# Mutating an antibody against a pentapeptide repeat-containing protein

The target is a pentapeptide repeat-containing protein from Cyanophyceae: MSYSVLDLVRDYAAGRRDFQGIELPQADLRGIHLAGADLRSADFRGANLAGANLRGCDLSFADFTGANLSGADLRGCLLFGSDFRGALLEGALLDHADYDAYTHFPAGFDPKAHRLHNISAGVSQ

The starting antibody Fv, with its heavy chain (HC) and light chain (LC) each numbered sequentially, is: VH: QVQLQESGAGLVKPSETLSLTCGVAGGAILAYDYSWIRQPPGKGLEWIGEILRFGYIFYNPSLKSRVTISVDTSKSQFSLKLSSVTAADTAVYYCARETQDGPYAKPYAYWGQGTLVTVSS VL: DIQMTQSPSILSASVGDRVTITCRASQSIDDWLAWYQQKPGKAPTLVIYDATTLHSGVPSRFSGTESGTEFTLTISSLQPDDFATYYCQQYFSYPYTFGQGTKLEIK

Structure prediction before any mutation:
């Protein structure tokens, strides 16, 4: 059974926060409010998340390749091993999001310039 | 308003395990980053490790082989165990929580009162 | 590990003085630095975070600066309540580390 955007909106409004592994590639998620959700390993390839409120989410191992995250709020997210290659991050708020050596960013994106926290920075690996 | 309280035995024999609990009032325990920090008498502060939001746990490498941090969400508590203690582990032990002034900034705005643990025969 | 070196170790001053405490990081830590005040027998209290941002409720006589790997805490007009030990702490990378402390004493 496919899990839809309508299902996600309904379940979140009902208090659900565990959305680990949901598959919503190419979905229209503009302005969605998912603050504090567990979205580990979610598939958002090519999804439109422009202006989404993802503040404080666990996005670890989530796939955002080709996604539109323009103007999204990602502050305080966990980004361990997540993939943002080809994603649009213009105007996104990323302050104090945590990432690691396995997080992939778009070409030309500098996580230090956007105040992301590399939890492995300063450790030789 | 967040309040943190350390508890546990104040005297531990050498080679035994130091065990402390931090009770958390006024905040969801897995929604914030919490840490253990210690201070030997008359000395500076040492970060032991922390539980990140969502339950990820990280340790100071200098202590990693001897330290376990765990959480019990049903009791709003997190705990510290430090095995094979020596006199060098005598310290005041603090639990602390990240500030909420900025978006998930990491400095510790909320501290417990601290508890002295003495390692002595 | 990132080493944090404070100077001076002890600073004697009088009420009304302007005082500056320095903390130097062994490598770049961006602005991910906090200052704490600790009075005898008490837990540390947060004064400044992100190198220059005053924690809520802290008097405006406290300020912080950064230049490269050098950070300062300044108290513009020292009050009796300000005599304490001050620690800097980096939270740029694990393990988080503290400076050795600066004890601010009555002259």
């Amino acid at each position: 059974m496919s899990y839809s955007v309508l299902d996600l909106v309904r379940d979140y409004a009902a208090g659900r926060r565990d959305f680990q592994g949901i598959e919503l590639p190419q979905a229209d998620l503009r302005g969605i409010h998912l603050a504090g959700a567990d979205l580990r390993s979610a598939d958002f390839r090519g999804a439109n998340l422009a202006g989404a409120n993802l503040r404080g989410c666990d996005l670890s191992f989530a796939d955002f390749t080709g996604a539109n995250l323009s103007g999204a709020d990602l502050r305080g997210c966990l980004l361990f091993g997540s993939d943002f290659r080809g994603a649009l991050l213009e105007g996104a708020l990323l302050d104090h999001a945590d990432y690691d050596a396995y997080t992939h960013f778009p070409a030309g994106f500098d996580p230090k310039a956007h105040r992301l926290h590399n939890i492995s920075a300063g450790v030789s690996q | 308003q967040v309040q943190l309280q350390e508890s546990g035995a104040g005297l531990v024999k050498p080679s035994e395990t130091l065990s402390l609990t931090c009770g958390v009032a006024g905040g969801a325990i897995l929604a914030y980053d919490y840490s253990w920090i210690r201070q030997p008498p008359g000395k500076g502060l040492e970060w032991i490790g922390e539980i990140l939001r969502f339950g990820y746990i990280f340790y100071n490498p200098s202590l990693k082989s001897r330290v376990t941090i765990s959480v019990d969400t049903s009791k709003s508590q997190f705990s510290l165990k430090l095995s094979s203690v020596t006199a060098a582990d005598t310290a005041v032990y603090y639990c602390a929580r990240e500030t909420q002034d900025g978006p998930y900034a990491k400095p510790y705005a909320y501290w417990g009162q601290g508890t002295l643990v003495t390692v002595s025969s | 590990d990132i080493q944090m070196t404070q100077s001076p170790s002890i600073l004697s001053a009088s009420v009304g003085d302007r005082v500056t405490i320095t903390c130097r990081a062994s490598q770049s830590i961006d602005d991910w630095l906090a200052w704490y005040q600790q009075k005898p027998g008490k837990a540390p209290t947060l004064v400044i975070y992100d190198a220059t941002t005053l924690h809520s409720g802290v008097p405006s006589r406290f300020s912080g600066t950064e230049s490269g790997t050098e950070f300062t805490l300044t108290i513009s007009s020292l009050q009796p309540d300000d005599f304490a030990t001050y620690y800097c702490q980096q939270y740029f990378s694990y393990p988080y580390t503290f400076g050795q402390g600066t004890k601010l004493e009555i002259k």

Every structure and binding effect described here is a computed prediction, and nothing has been measured.

## Round 1: HC F54N

HC Phe54, in CDR-H2, lies against target Ala37, Asp38, Gly56, Cys57, Asp58 and Leu78. What happens when asparagine takes its place?

The mutation is expected to reduce affinity sharply, so Phe54 stays. The variant cannot be placed reliably on the target, leaving its contacts unknown. A small polar amide probably cannot cover the surface that the ring does.

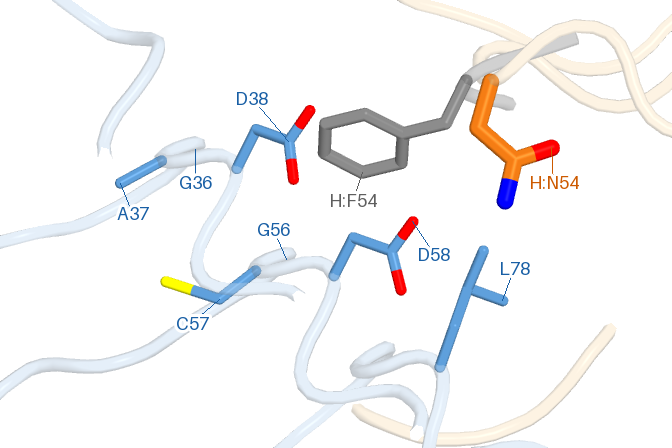
HC F54N is overlaid on the earlier pose near target Ala37, Asp58 and Leu78, with the old side chain gray, the new one orange and target residues blue. Here and below, any dashes link polar atoms that lie close in one sampled model; the text goes by what most predictions agree on, which may be fewer bonds.

## Round 2: LC Y94L

In CDR-L3, LC Tyr94 rests on target Ile119. How does leucine compare?

Affinity is expected to stay about the same, and tyrosine is retained. Leucine still meets Ile119, which suggests that this hydrophobic contact needs no aromatic ring. Elsewhere, HC Tyr104 loses its packing against target Gly56 and Gly76.

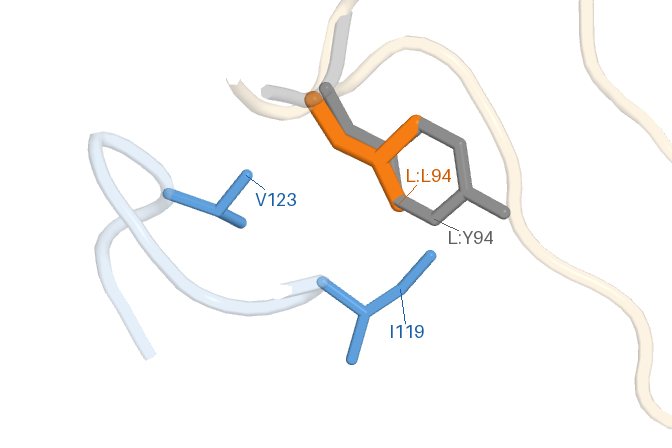
LC Y94L is shown with target Ile119 and Val123.

## Round 3: HC F54I

Return to HC Phe54 and its patch around target Gly56, Cys57 and Leu78. What does isoleucine, another hydrophobic residue, do here?

It is expected to reduce affinity greatly and is set aside. No dependable bound structure emerges. Hydrophobicity alone seems insufficient, perhaps because a branched side chain cannot mimic a broad, flat ring.

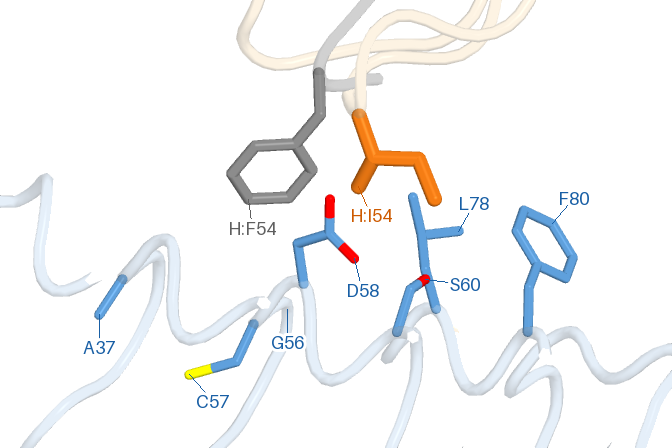
HC F54I is overlaid on the earlier pose beside target Gly56, Cys57, Asp58 and Leu78.

## Round 4: HC Y56F + HC P103A

HC Tyr56, in CDR-H2, hydrogen-bonds to target Asp58 and packs against it, Leu78 and Phe80. HC Pro103, in CDR-H3, touches target Arg75. What follows when the tyrosine becomes phenylalanine and the proline alanine?

Together they are expected to reduce affinity severely, and neither is kept. The modelled complex is too uncertain to show new contacts. Losing the hydroxyl that bonds to Asp58 could be responsible, as could loosening CDR-H3.

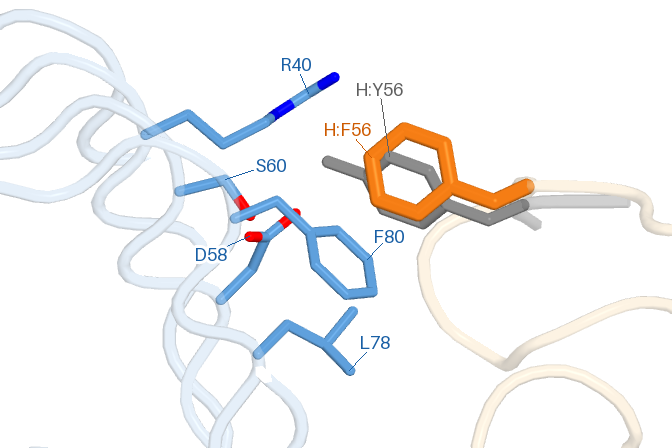
HC Y56F appears with target Asp58, Ser60, Leu78 and Phe80.

## Round 5: HC G102E + HC Y104G

Within CDR-H3, HC Gly102 has no lasting target contact, while HC Tyr104 lies over target Gly56 and Gly76. What if the first becomes glutamate and the second glycine?

This pair is expected to enhance affinity greatly, and both mutations enter the best design so far. Glu102 packs against target Arg55 and forms a salt bridge with it, while Gly104 only grazes target His96. HC Arg53 gains a hydrogen bond to the backbone of target Cys77, HC Pro103 meets target Gly56, and HC Ala105 meets target His96. The charge pairing may help, or a less bulky loop may settle better; the round cannot separate the two.

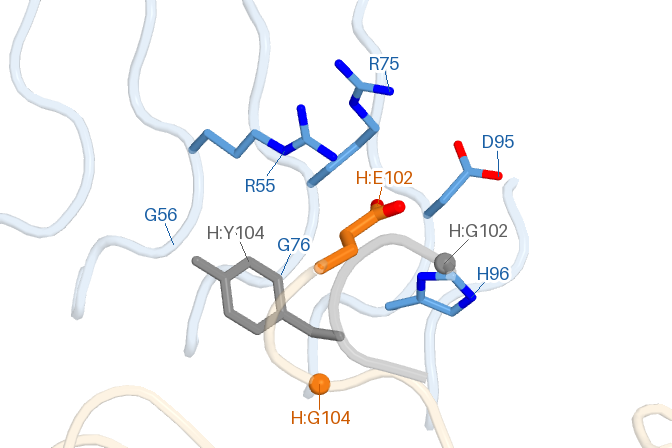
HC G102E + HC Y104G are shown among target Arg55, Gly56, Gly76 and His96.

## Round 6: HC F54V + LC D50Y

HC Phe54 covers the patch around target Cys57, and LC Asp50, in CDR-L2, forms a salt bridge with target Arg115. How do valine and tyrosine fare in their places?

A large reduction in affinity is expected, so both are dropped. There is no trustworthy pose to inspect. The earlier mutations at HC 54 make the missing ring a likely cause, though removing the charge at LC 50 may add to the cost.

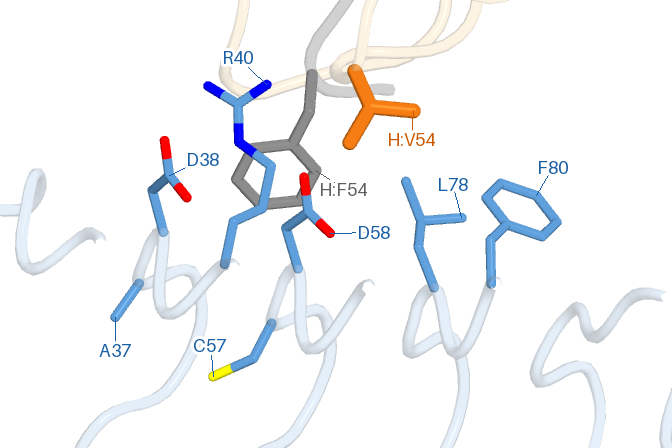
HC F54V is drawn with target Ala37, Asp38, Cys57 and Leu78.

## Round 7: HC L52F + HC E102D

HC Leu52, in CDR-H2, touches target Phe80, and HC Glu102 packs and pairs with target Arg55. What comes of enlarging the first to phenylalanine and shortening the second to aspartate?

The combination is expected to reduce affinity and is not carried forward. Phe52 reaches target Leu78, Phe80, Asp98 and Ile119, and HC Phe58 also meets Phe80. Asp102 keeps the salt bridge but loses the packing. More contacts need not mean a better fit: the ring may crowd its neighbors, or the shorter acid may sit less well.

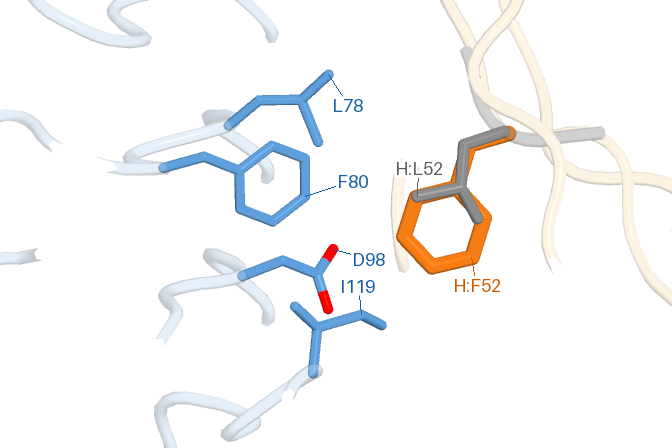
HC L52F is shown among target Leu78, Phe80, Asp98 and Ile119.

## Round 8: HC F58V + LC D50W

HC Phe58, in CDR-H2, leans on target Ile119, while LC Asp50 pairs with target Arg115. Where does affinity go with valine and tryptophan here?

These mutations are expected to reduce it steeply, and the best design so far stands. Val58 only brushes target Ile119, Gly122 and Val123, and Trp50 lies against Arg115 without a salt bridge. Neighboring contacts rearrange, with HC Leu52 leaving target Phe80 and HC Arg53 losing its bond to target Cys77. Either lost packing or lost charge pairing could explain the result.

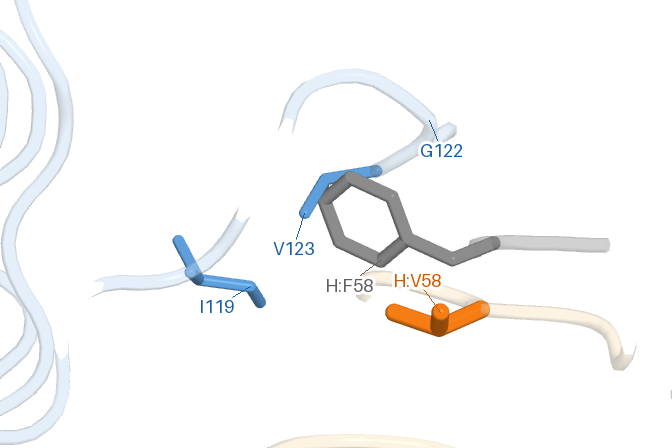
HC F58V appears beside target Ile119, Gly122 and Val123.

## Round 9: LC F92D

In the best design so far, LC Phe92 of CDR-L3 makes only glancing contact with target His117 and Asn118. What does aspartate do in its place?

It is expected to enhance affinity and is carried forward. The backbone of Asp92 hydrogen-bonds to His117, as that of Phe92 does in the starting design. HC Tyr56 gains contact with target Val123, while LC Trp32 loses target Leu116. Since the bond uses the backbone, the benefit may come from how the loop sits once a little-used ring gives way to a small polar group.

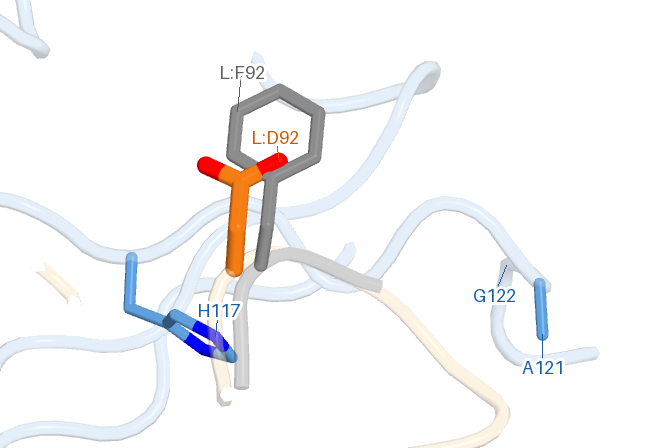
LC F92D is shown with target His117, Ala121 and Gly122.

## Round 10: HC Y56L

HC Tyr56 now packs against target Asp58, Leu78, Phe80 and Val123, and still hydrogen-bonds to Asp58. What is the effect of leucine?

Leucine is expected to reduce affinity markedly, so tyrosine remains. No reliable binding arrangement is found. Both replacements tried here lack the hydroxyl, which hints that it matters, although leucine also removes the ring.

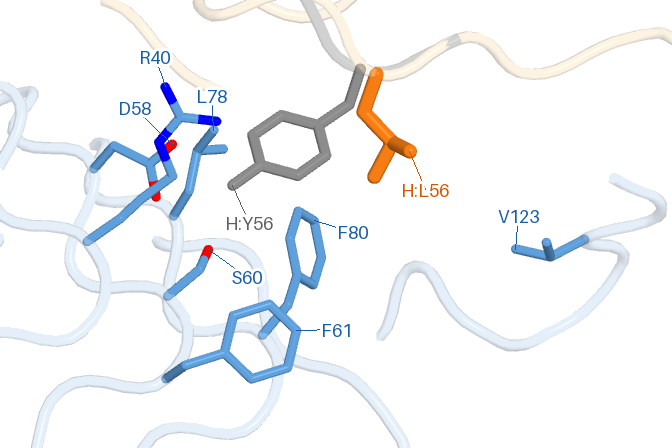
HC Y56L is drawn with target Asp58, Leu78, Phe80 and Val123.

## Round 11: HC R53I

HC Arg53, in CDR-H2, forms a salt bridge with target Asp98, hydrogen-bonds to the backbone of target Gly76 and touches target Leu78. How does isoleucine perform?

Expected affinity falls a long way, and arginine is kept. Ile53 preserves only the Leu78 contact. The long, positively charged side chain is probably valuable because it satisfies an acid and a backbone carbonyl at once.

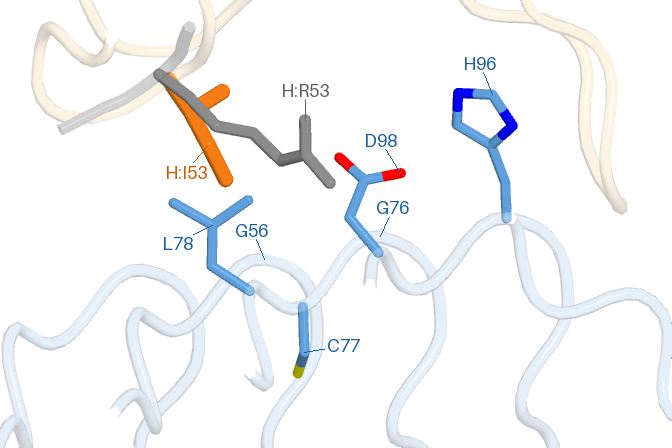
HC R53I appears with target Gly76, Cys77, Leu78 and Asp98.

## Round 12: HC D101E

HC Asp101, in CDR-H3, scarcely reaches target Arg55. Does lengthening it to glutamate make a difference?

The mutation is expected to leave affinity essentially unchanged, and aspartate stays. Glu101 finds no lasting partner on the target, so this position seems to contribute little directly with either acid.

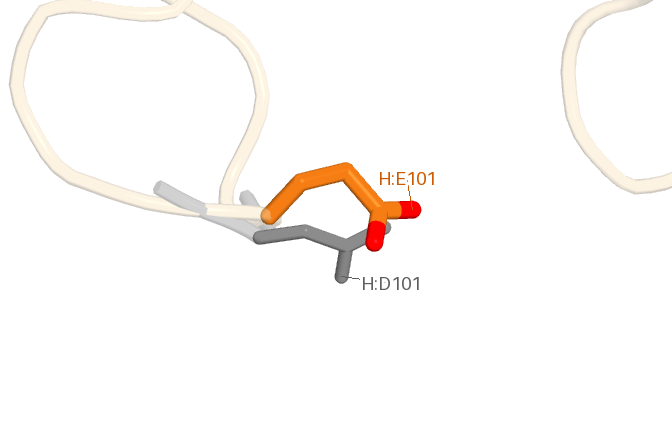
HC D101E is shown with no target residue near enough to draw.

## Round 13: HC P107G

HC Pro107, also in CDR-H3, has no persistent contact with the target. What happens when rigid proline becomes flexible glycine?

The exchange is expected to enhance affinity, and it joins the best design so far. Gly107 makes no steady contact either, but HC Pro103 now packs against target Arg55 and LC Asp50 against target His96. Meanwhile, HC Glu102 loses its salt bridge to Arg55, and LC Asp92 its backbone bond to target His117. The loop may be freer to settle, but these contacts do not clearly explain the gain.

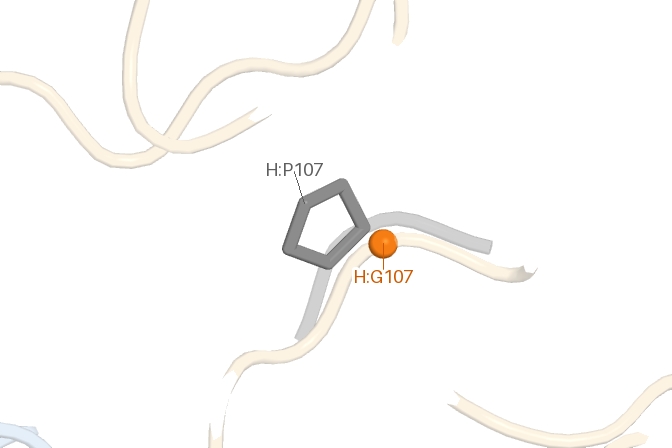
HC P107G is shown with no target residue within drawing range.

## Round 14: LC D30P + LC Y96F

LC Asp30, in CDR-L1, skims target Lys112, and LC Tyr96, in CDR-L3, lightly touches target His117 and Ile119. What do proline and phenylalanine bring?

They are expected to reduce affinity, and neither is adopted. Neither new residue holds a target contact, though LC Asp92 regains its bond to His117. The faint contacts may have some value, or proline may strain its loop; the cause remains unresolved.

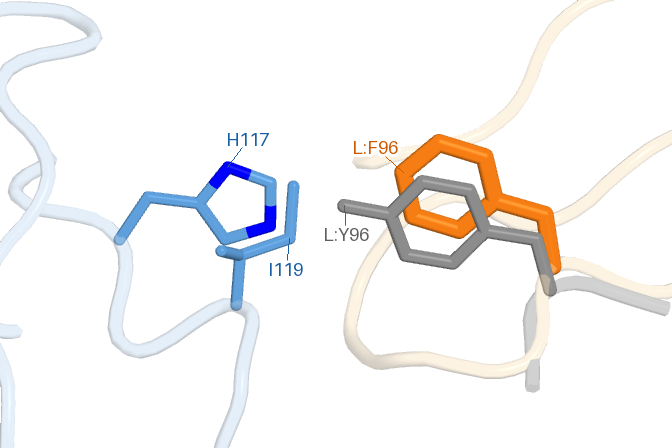
LC Y96F is drawn beside target His117 and Ile119.

## Round 15: HC L52G

HC Leu52 still rests on target Phe80. What if glycine removes its side chain altogether?

Doing so is expected to reduce affinity strongly, so leucine stays. Gly52 has no stable contact, and neighboring HC Arg53 loses its bond to target Cys77 and its packing on target Leu78. HC Asp33 is no longer near the like-charged target Asp98, and LC Asp92 bonds to target His117 again, but these changes do not compensate. Leucine probably both fills space and helps position Arg53.

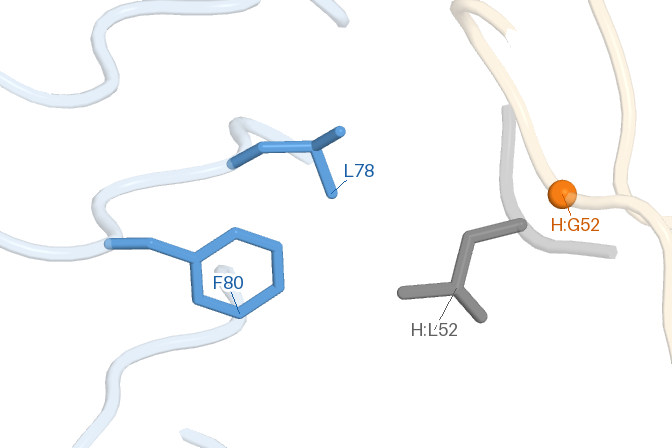
HC L52G appears with target Leu78 and Phe80.

## Round 16: LC Y94W

LC Tyr94 continues to touch target Ile119. How does the larger ring of tryptophan compare?

Tryptophan is expected to reduce affinity and is left out. It contacts both Ile119 and target Ala121, and the bond from LC Asp92 to target His117 returns, but HC Phe58 loses Ile119. Since leucine is tolerated in round 2, the likely problem is bulk that displaces a neighbor.

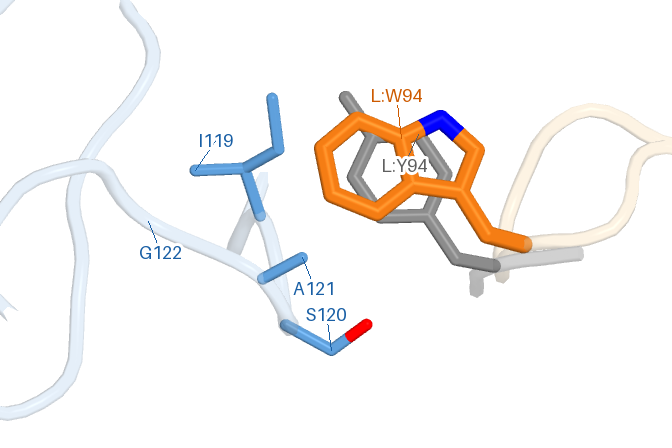
LC Y94W is shown with target Ile119, Ser120, Ala121 and Gly122.

## Round 17: LC D31F

LC Asp31, in CDR-L1, forms a salt bridge with target Arg115. What results from exchanging it for phenylalanine?

Little change in affinity is expected, and aspartate is retained. Phe31 lies against Arg115, LC Trp32 regains target Leu116, and LC Asp92 bonds to target His117. These gains plausibly offset the lost salt bridge.

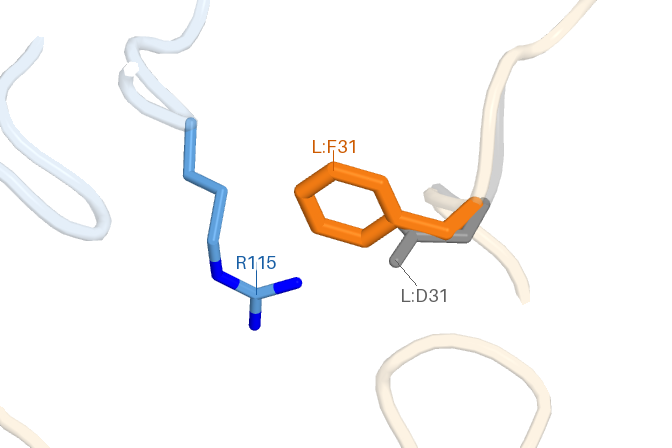
LC D31F is drawn beside target Arg115.

## What this target wants from a binder

The best design overall comes from round 13 and carries HC G102E + HC Y104G + HC P107G + LC F92D, which together are expected to enhance affinity greatly over the start.

Its sequence is: VH: QVQLQESGAGLVKPSETLSLTCGVAGGAILAYDYSWIRQPPGKGLEWIGEILRFGYIFYNPSLKSRVTISVDTSKSQFSLKLSSVTAADTAVYYCARETQDEPGAKGYAYWGQGTLVTVSS VL: DIQMTQSPSILSASVGDRVTITCRASQSIDDWLAWYQQKPGKAPTLVIYDATTLHSGVPSRFSGTESGTEFTLTISSLQPDDFATYYCQQYDSYPYTFGQGTKLEIK

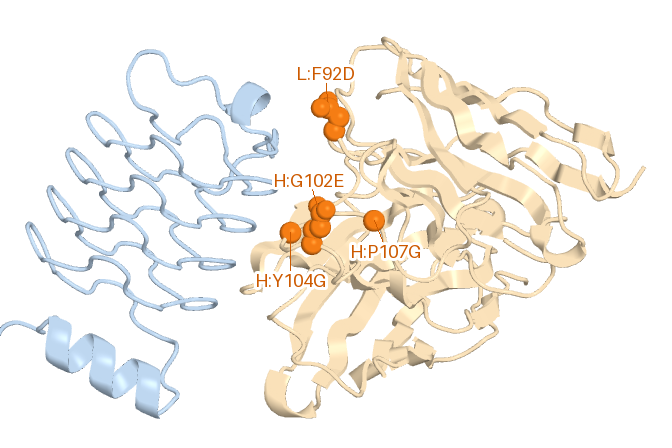
The whole final complex has the target in pale blue and the binder in pale orange, with side chains that differ from the start as orange spheres.

The predictions favor an intact CDR-H2. That means a flat aromatic ring at HC 54 over the patch around target Cys57, tyrosine at HC 56 to hydrogen-bond with target Asp58 and Ser60, and arginine at HC 53 for target Asp98 and the Gly76 and Cys77 backbone. A medium-sized hydrophobic residue at HC 52 suits target Phe80. Smaller replacements at these positions are strongly disfavored.

In CDR-H3, they favor HC Glu102 together with Gly104, plus Gly107. Loop shape may matter more than any one charge pair, since Glu102 ends up against target His96 without its salt bridge.

Along the target stretch from Arg115 to Ile119, they favor aspartate over phenylalanine at LC 92, and tyrosine or leucine over bulky tryptophan at LC 94. LC 31 accepts either aspartate or phenylalanine. Keeping the acid at LC 50 and the ring at HC 58 looks prudent, although that evidence comes only from paired mutations. Throughout, the predictions give little reason to add bulk merely to gain contacts.